A nanobody against a putative quinol monooxygenase from Microbacteriaceae

The residue that catches the eye on this target is a methionine, long, flexible and greasy, sitting on a loop between a glycine and a proline. The target is a putative quinol monooxygenase from Microbacteriaceae, and the sequence shown may be one domain of it. The binder is a nanobody. Every structure and every effect on binding described here is computed; none is measured.

Target sequence: MTYLLINKLTTQPGKRDEVTQILLTSGAAFDDQEACLMSLVSHDTNEDDVVWVQDVWTDRAAHERAMADPRMQEYVRAAIPLLAGMPEQHEIVVAGGKIPFDLG

Starting nanobody: DVQLVESGGGVVQPGGSLRLSCVASGYISDINFMGWYRQAPGKEREKVAHIADRGYTGYADSAKGRFTISRDESKNTVYLQMNSLRPEDTAAYYCRADDLLRWKHYWGQGTLVTVSS

Here is the predicted structure of the unmutated complex.
């Protein structure tokens, strides 16, 4: 089943850009990961300390393997002290859709 | 795996206090955040408070000024001190723990808090 993970990350004041850079750098380091179909890092338009991360995976096991990779864990470990609280996470099954842009 | 066991719920009068405890066991060294959520009858589960492994805390607006989250020095026990309780605080209270490195989230079975005269 194709599934979407939606994460709302709240950063410490002034740390949003640093967390964003960590997230983008880790995504680029795994560009050849075929099981990750899409990954978006977005800034909330109203809250200066909120980052949204949306990932689409071919299956849950592939996501679990990617998160267990020591290189990914190093990026996650670097981000954790910059966060102000627990991420809000939603896991949903993709029923279908249309991608209006080529997201690369 | 991580197991979470809540305790400290009960029946109190408005204005009273309770202290909830959540004891984590298993592979707890990898837990980055712990927190308390609640679910009143007919309502969705909502965050009450959280604490990060580096000590940062956060509260829902409904809890600010009345509730305090804290953690034992061992980091395996988290407390929620609830003061000035109101009938609208009546809910099942759930402990949650996050292992962000492994993208794993754990929930306790809940402890019931009833505020009524």
């Amino acid at each position: 089943m194709t599934y979407l993970l939606i994460n709302k990350l709240t950063t410490q004041p002034g740390k949003r850009d640093e967390v964003t850079q960590i997230l983008l750098t880790s995504g680029a380091a795994f560009d050849d990961q075929e099981a990750c179909l899409m990954s978006l890092v977005s800034h909330d338009t109203n809250e200066d300390d909120v980052v949204w991360v949306q990932d689409v995976w071919t299956d849950r096991a592939a996501h679990e393997r990617a998160m267990a990779d020591p290189r990914m864990q190093e990026y996650v470990r670097a981000a954790i002290p910059l966060l102000a609280g627990m991420p809000e996470q939603h896991e949903i099954v993709v029923a279908g859709g249309k991608i209006p842009f080529d997201l690369g | 795996d991580v197991q979470l066991v809540e305790s400290g719920g009960g029946v109190v009068q408005p204005g009273g206090s309770l202290r909830l405890s959540c004891v984590a066991s298993g592979y707890i060294s990898d837990i980055n955040f712990m927190g308390w959520y609640r679910q009143a009858p007919g309502k969705e589960r909502e965050k009450v408070a959280h604490i990060a492994d580096r000590g940062y805390t956060g509260y829902a607006d409904s809890a600010k000024g009345r509730f305090t989250i804290s953690r034992d020095e061992s980091k395996n026990t988290v407390y929620l001190q609830m003061n000035s309780l109101r009938p609208e605080d009546t809910a099942a209270y759930y402990c949650r723990a996050d292992d962000l490195l492994r993208w794993k989230h754990y929930w306790g079975q809940g402890t019931l808090v009833t505020v009524s005269s």

Residues are numbered sequentially along each chain as shown, so the nanobody numbers follow no antibody scheme. On the target, the methionine is Met86, in the loop Leu83-Ala84-Gly85-Met86-Pro87. Beside it lie a helix with Gln73, Val76, Arg77 and Ile80, and a second loop with Gln12 and Pro13. The site is mostly greasy, with one positive charge at Arg77. The model does not settle on how the starting nanobody docks, so its contacts cannot be named. Each mutant below is compared with the working design, the best so far.

The first mutant carries one swap in CDR3, Leu100Arg, at a position whose starting contacts are unknown. What follows for binding is a predicted impairment. The mutant's docking is as unsettled as its parent's, so no contact explains the result; a charged side chain replacing a greasy one may simply suit this surface poorly. The starting nanobody stays the working design.

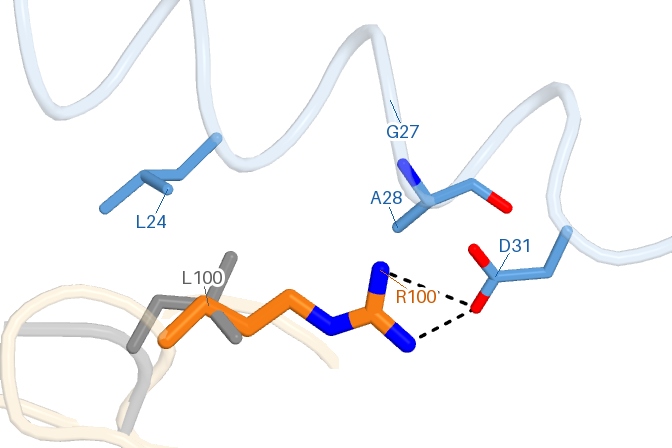
Leu100Arg, with the old side chain in gray, the new one in orange and target residues Leu24, Gly27, Ala28 and Asp31 in blue; the old binder is laid onto the new pose. In every panel, a dashed line is a polar contact in that particular model; some don't hold up in repeat predictions, and the text doesn't count them.

Next come Phe33Glu in CDR1 and Asp98Glu in CDR3, again with no dependable starting contacts. This double mutant is thought to be less able to bind the target. Its pose is also uncertain. Phe33Glu trades an aromatic ring for a negative charge, which may be the costlier change, but the pair cannot be separated. Neither swap is kept.

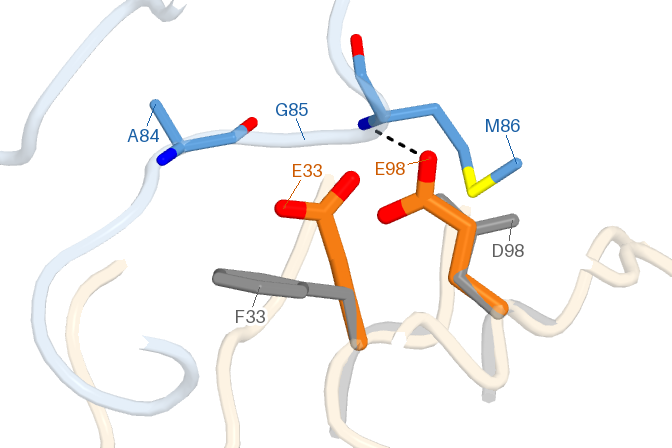
Phe33Glu and Asp98Glu near target residues Ala84, Gly85 and Met86, the old binder laid onto the new pose.

The next mutant combines Tyr56Asn in CDR2 with Leu101Val in CDR3, still from a parent without a clear pose. Its binding is predicted to be stronger than that of the working design. Now the docking becomes readable: the binder's Val101 rests against the target's Gln73 and Arg77, while Asn56 makes only slight contact with Gln12 and Leu83. The compact Val101 may fit the helix well, though the two swaps share the credit. Both are carried forward.

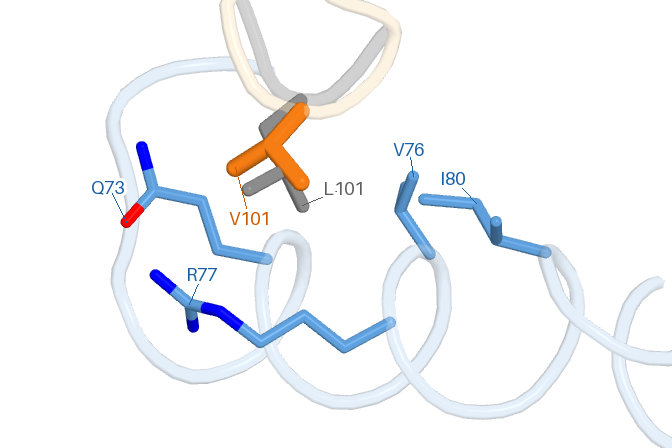
Leu101Val beside target residues Gln73, Val76, Arg77 and Ile80.

Ala52Val and Asp53Asn then change two neighbors in CDR2, neither of which holds a steady contact with the target. Think of the pair as a downgrade to predicted binding. The pose is lost, and the contacts give no reason why. Ala52 and Asp53 remain.

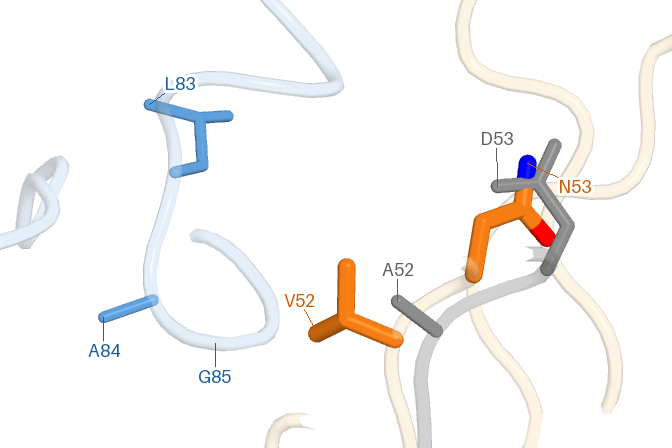
Ala52Val and Asp53Asn near target residues Leu83, Ala84 and Gly85.

Arg54Ser and Asn56Pro come together, also in CDR2. Arg54 lies against the target's Pro81, and Asn56 has its slight contact with Gln12 and Leu83. With both swaps made, the binder is expected to grip the target about as tightly as the working design does. Neither new residue keeps a steady contact, so the ones given up probably counted for little. The working design is unchanged.

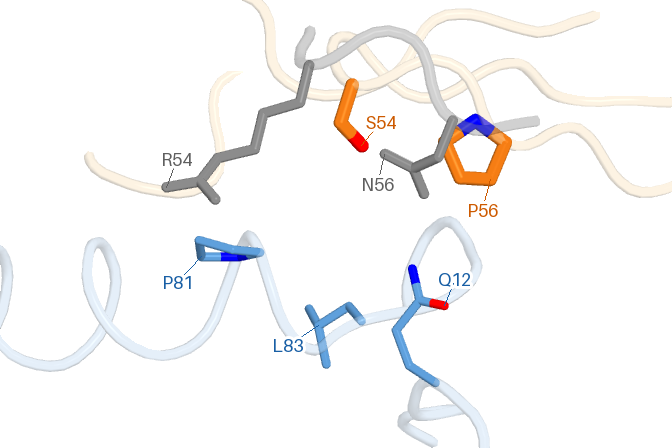
Arg54Ser and Asn56Pro near target residues Gln12, Pro81 and Leu83.

The binder is now changed by Ala52Val and Asn56Tyr. Ala52 touches nothing steadily, and Asn56 only grazes Gln12 and Leu83. What follows is a large predicted enhancement. Tyr56 packs against Gln12, Pro13 and Ala84, and Val52 also meets Ala84. The whole pose shifts: the binder's Asp30 forms a salt bridge with Arg77, Phe33 reaches Ile80 and Leu100 reaches Val76, while Tyr37 and Arg96 leave Met86 and Arg54 leaves Pro81. A broad aromatic ring probably suits this greasy edge better than a small polar side chain, but Val52 arrives with it and may share the credit. Both swaps are carried forward.

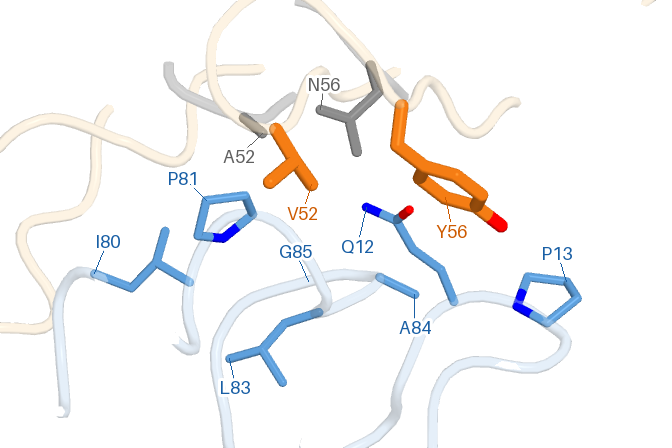
Asn56Tyr and Ala52Val among target residues Gln12, Pro13, Ile80, Pro81, Leu83, Ala84 and Gly85.

Asp98Glu is now tried alone. Asp98 packs against the target's Met86. The mutant is thought to be just as able to bind the target. Glu98 keeps Met86 and adds Pro87; Phe33 and His50 gain contacts nearby, while Leu100 and Trp103 lose some. The charge is the same and only the length differs, which may be why the exchange evens out. Asp98 stays.

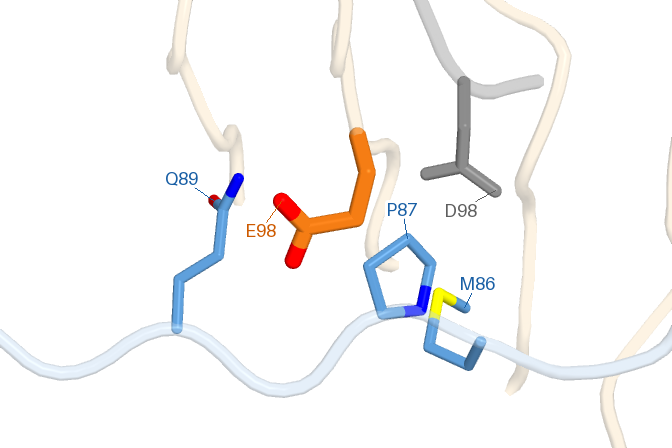
Asp98Glu near target residues Met86, Pro87 and Gln89.

Tyr56Ser and Trp103Lys remove two aromatic rings at once. Tyr56 covers Gln12, Pro13 and Ala84; Trp103, in CDR3, covers Met86, Pro87 and Gln89. This double mutant's binding is predicted to be far weaker than that of the working design. No dependable docking survives. Losing two broad greasy surfaces is the likely cause, with the shares unknown. Both rings are retained.

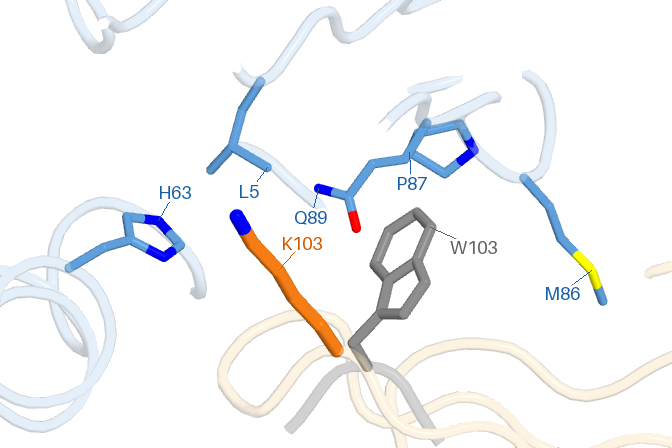
Trp103Lys near target residues Leu5, His63, Met86, Pro87 and Gln89.

His50Phe and Leu100Asn pair a CDR2 swap with a CDR3 one. The side chain of His50 hydrogen-bonds to the backbone of Ala84, and Leu100 nestles among Val76, Ile80, Met86 and Pro87. Think of the pair as a severe downgrade to predicted binding. The model can no longer place the binder with confidence. Phenylalanine cannot make that hydrogen bond, and asparagine is a polar side chain in a greasy pocket; either could hurt. The working design holds.

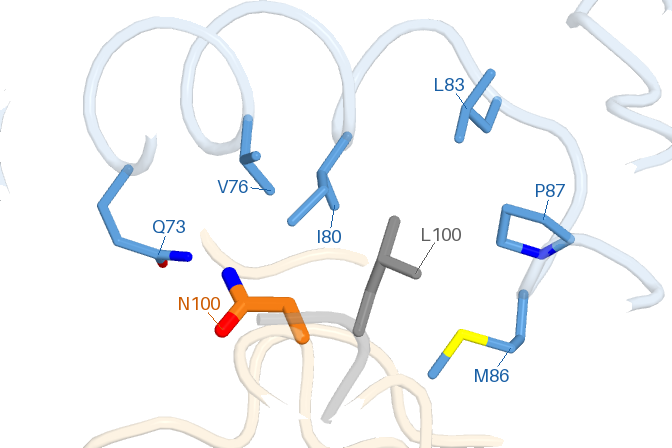
Leu100Asn near target residues Gln73, Val76, Ile80, Leu83, Met86 and Pro87.

Asp30Tyr and Tyr56Arg touch both ends of the interface: Asp30 forms the salt bridge with Arg77, and Tyr56 packs on Gln12, Pro13 and Ala84. Once both are changed, the binder is expected to grip the target much more loosely. Its position becomes uncertain. The mutant gives up the negative charge facing Arg77 as well as the ring at 56, and nothing here separates the two. Neither swap is kept.

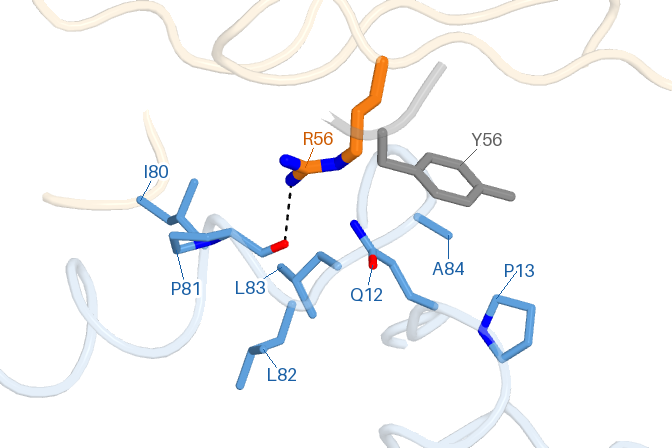
Tyr56Arg near target residues Gln12, Pro13, Ile80, Pro81, Leu82, Leu83 and Ala84.

Val52Pro is made alone, at the CDR2 residue that packs on Ala84. What follows for binding is a large predicted impairment. The pose dissolves. Proline is greasy too, so greasiness alone is evidently not enough; its rigid ring may disagree with this stretch of the binder. Val52 stays.

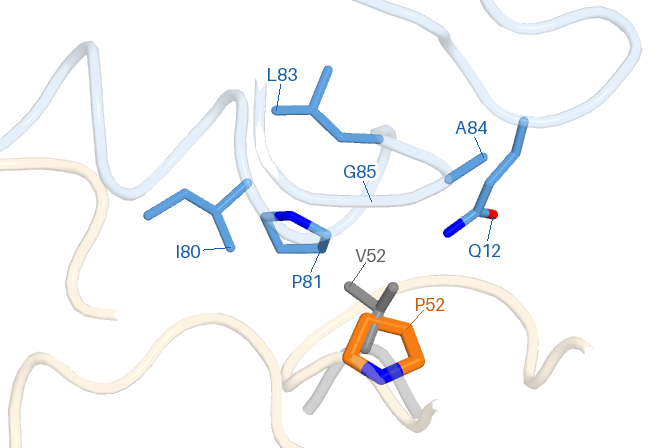
Val52Pro near target residues Gln12, Ile80, Pro81, Leu83, Ala84 and Gly85, with the variant laid onto the earlier design's pose.

Gly58Glu, also in CDR2, replaces a residue that has no side chain and no steady contact with the target. The mutant is thought to be far better able to bind the target. Yet Glu58 makes only a light contact with Ala84, too little to explain a gain of that size. The swap is carried forward with its mechanism open.

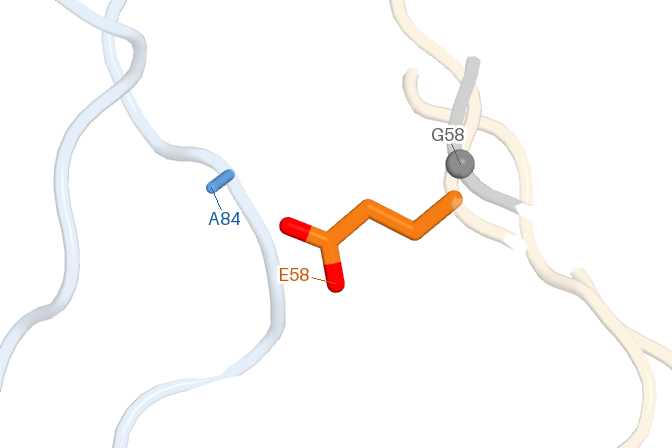
Gly58Glu near target residue Ala84.

Asp98Thr and Asp99Pro alter two adjacent acids in CDR3. Asp98 packs on Met86, and Asp99 touches it lightly. This double mutant's binding is predicted to be far weaker than that of the working design. Thr98 still reaches Met86, but Pro99 has no steady contact. Elsewhere Phe33 leaves Leu83, and Val101 trades Arg77 for Val76. Two negative charges are gone, which may matter, though the contacts don't prove it. Both acids stay.

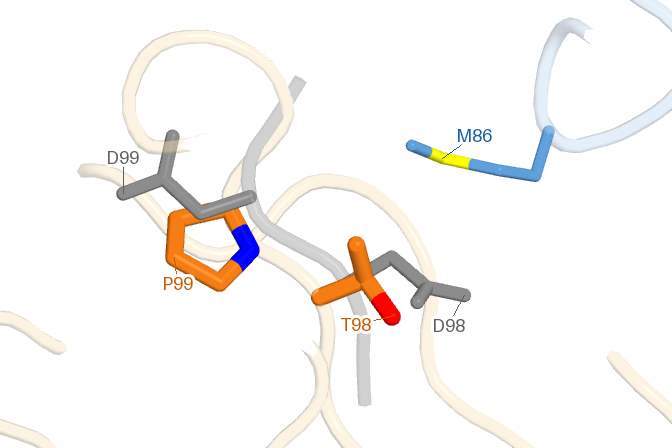
Asp98Thr and Asp99Pro near target residue Met86.

Phe33Glu returns, this time with Glu58Ser. Phe33 packs on Ile80, Leu83, Gly85 and Met86, while Glu58 has its light contact with Ala84. Think of the pair as a steep downgrade to predicted binding. No trustworthy pose remains. A charged side chain probably sits badly in that greasy patch, but the loss of Glu58 may contribute as well. The working design keeps both residues.

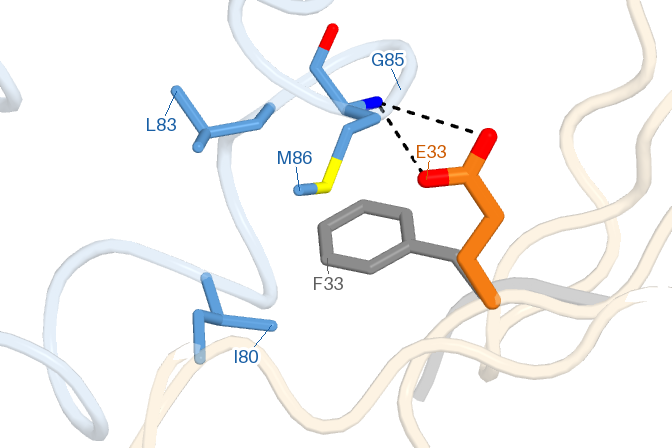
Phe33Glu near target residues Ile80, Leu83, Gly85 and Met86.

Leu100Asn now stands alone, replacing the leucine that packs on Val76, Ile80, Met86 and Pro87. With it, the binder is expected to grip the target more loosely than the working design does. Asn100 keeps Ile80 and Met86 but loses Val76 and Pro87. Trp103 and His105 also leave Met86, and Val52 moves from Ala84 to Pro81. A polar side chain likely fills this greasy spot less well. Leu100 stays.

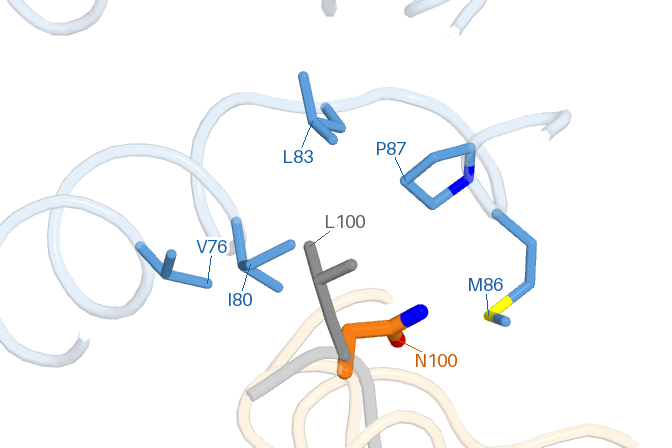
Leu100Asn near target residues Val76, Ile80, Leu83, Met86 and Pro87.

Asp98Lys and Asp99Glu revisit the two acids beside Met86. What follows for binding is a large predicted impairment, and the docking is no longer defined. Asp99Glu preserves charge while Asp98Lys reverses it, so the lysine is the likelier culprit, though the pair is not split. Neither swap is adopted.

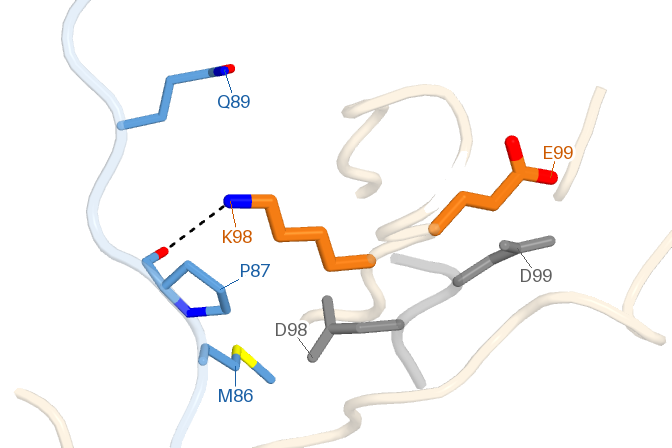
Asp98Lys and Asp99Glu near target residues Met86, Pro87 and Gln89.

Phe33Pro tests the CDR1 ring by itself, where it packs on Ile80, Leu83, Gly85 and Met86. The mutant is thought to be less able to bind the target. Pro33 makes no steady contact, Leu100 loses Val76, and Val52 again slips from Ala84 to Pro81. Proline is smaller and lacks the aromatic ring, so it probably leaves the patch uncovered. Phe33 stays.

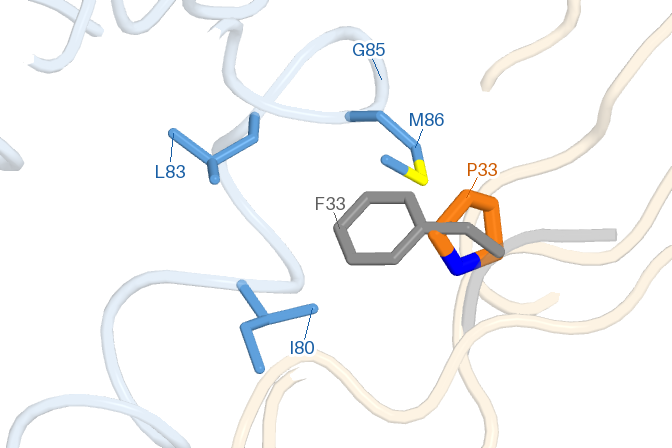
Phe33Pro near target residues Ile80, Leu83, Gly85 and Met86.

Asp30Trp and Trp103Ser alter the salt bridge to Arg77 and the ring over Met86, Pro87 and Gln89. This double mutant's binding is predicted to be far weaker than that of the working design. Trp30 still packs on Arg77 but cannot pair with its charge, and Ser103 has no steady contact. Val101 also leaves Arg77, and His105 leaves Met86. Both losses plausibly matter, in unknown proportion, and neither swap is kept.

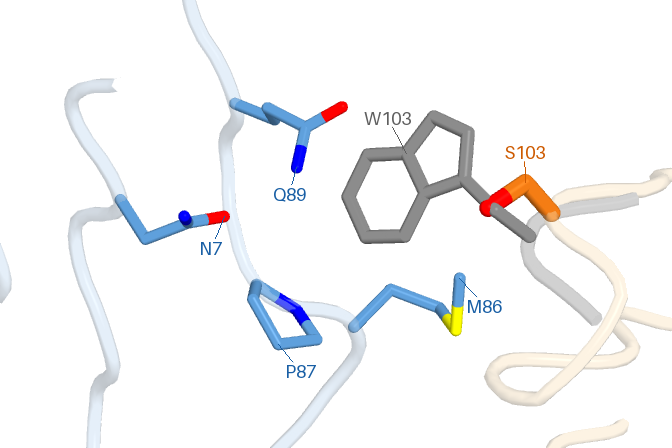
Trp103Ser near target residues Asn7, Met86, Pro87 and Gln89.

The best design overall is therefore the one that gained Gly58Glu. It differs from the starting nanobody by Ala52Val, Gly58Glu and Leu101Val, with Tyr56 restored, and is predicted to bind far better than the start.

Final nanobody: DVQLVESGGGVVQPGGSLRLSCVASGYISDINFMGWYRQAPGKEREKVAHIVDRGYTEYADSAKGRFTISRDESKNTVYLQMNSLRPEDTAAYYCRADDLVRWKHYWGQGTLVTVSS

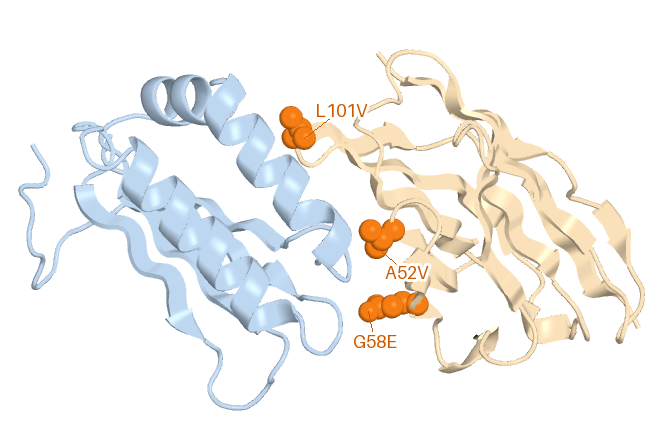
The whole final complex, with the target in pale blue, the binder in pale orange and the side chains that differ from the start as orange spheres.

What this target wants, as far as the predictions go, is a greasy, well-shaped surface around Met86 with a negative charge set against Arg77. The clearest evidence comes from single swaps. Position 33 favors phenylalanine over proline, position 100 favors leucine over asparagine, and position 52 favors valine over proline. Glutamate at 58 is strongly favored over glycine, for reasons its light contact doesn't reveal.

Other preferences rest on paired swaps and deserve more caution. Tyrosine at 56 looks well suited to Gln12, Pro13 and Ala84, and tryptophan at 103 to Met86, Pro87 and Gln89. Aspartate at 30 answers Arg77, histidine at 50 bonds to the backbone of Ala84, and a compact valine at 101 lies against Gln73 and Arg77. At 98 an acid seems preferable: glutamate is tolerated in an earlier background, while threonine and lysine appear only in poor mutants that also change 99.

The predictions advise against putting polar or charged side chains into the greasy patch met by positions 33 and 100, stripping the rings from 56 and 103, or giving up the negative charge at 30. One loose end is the binder's own Arg102, which sits close to Arg77 with the same charge; no swap there has been tried, so whether replacing it would help remains open.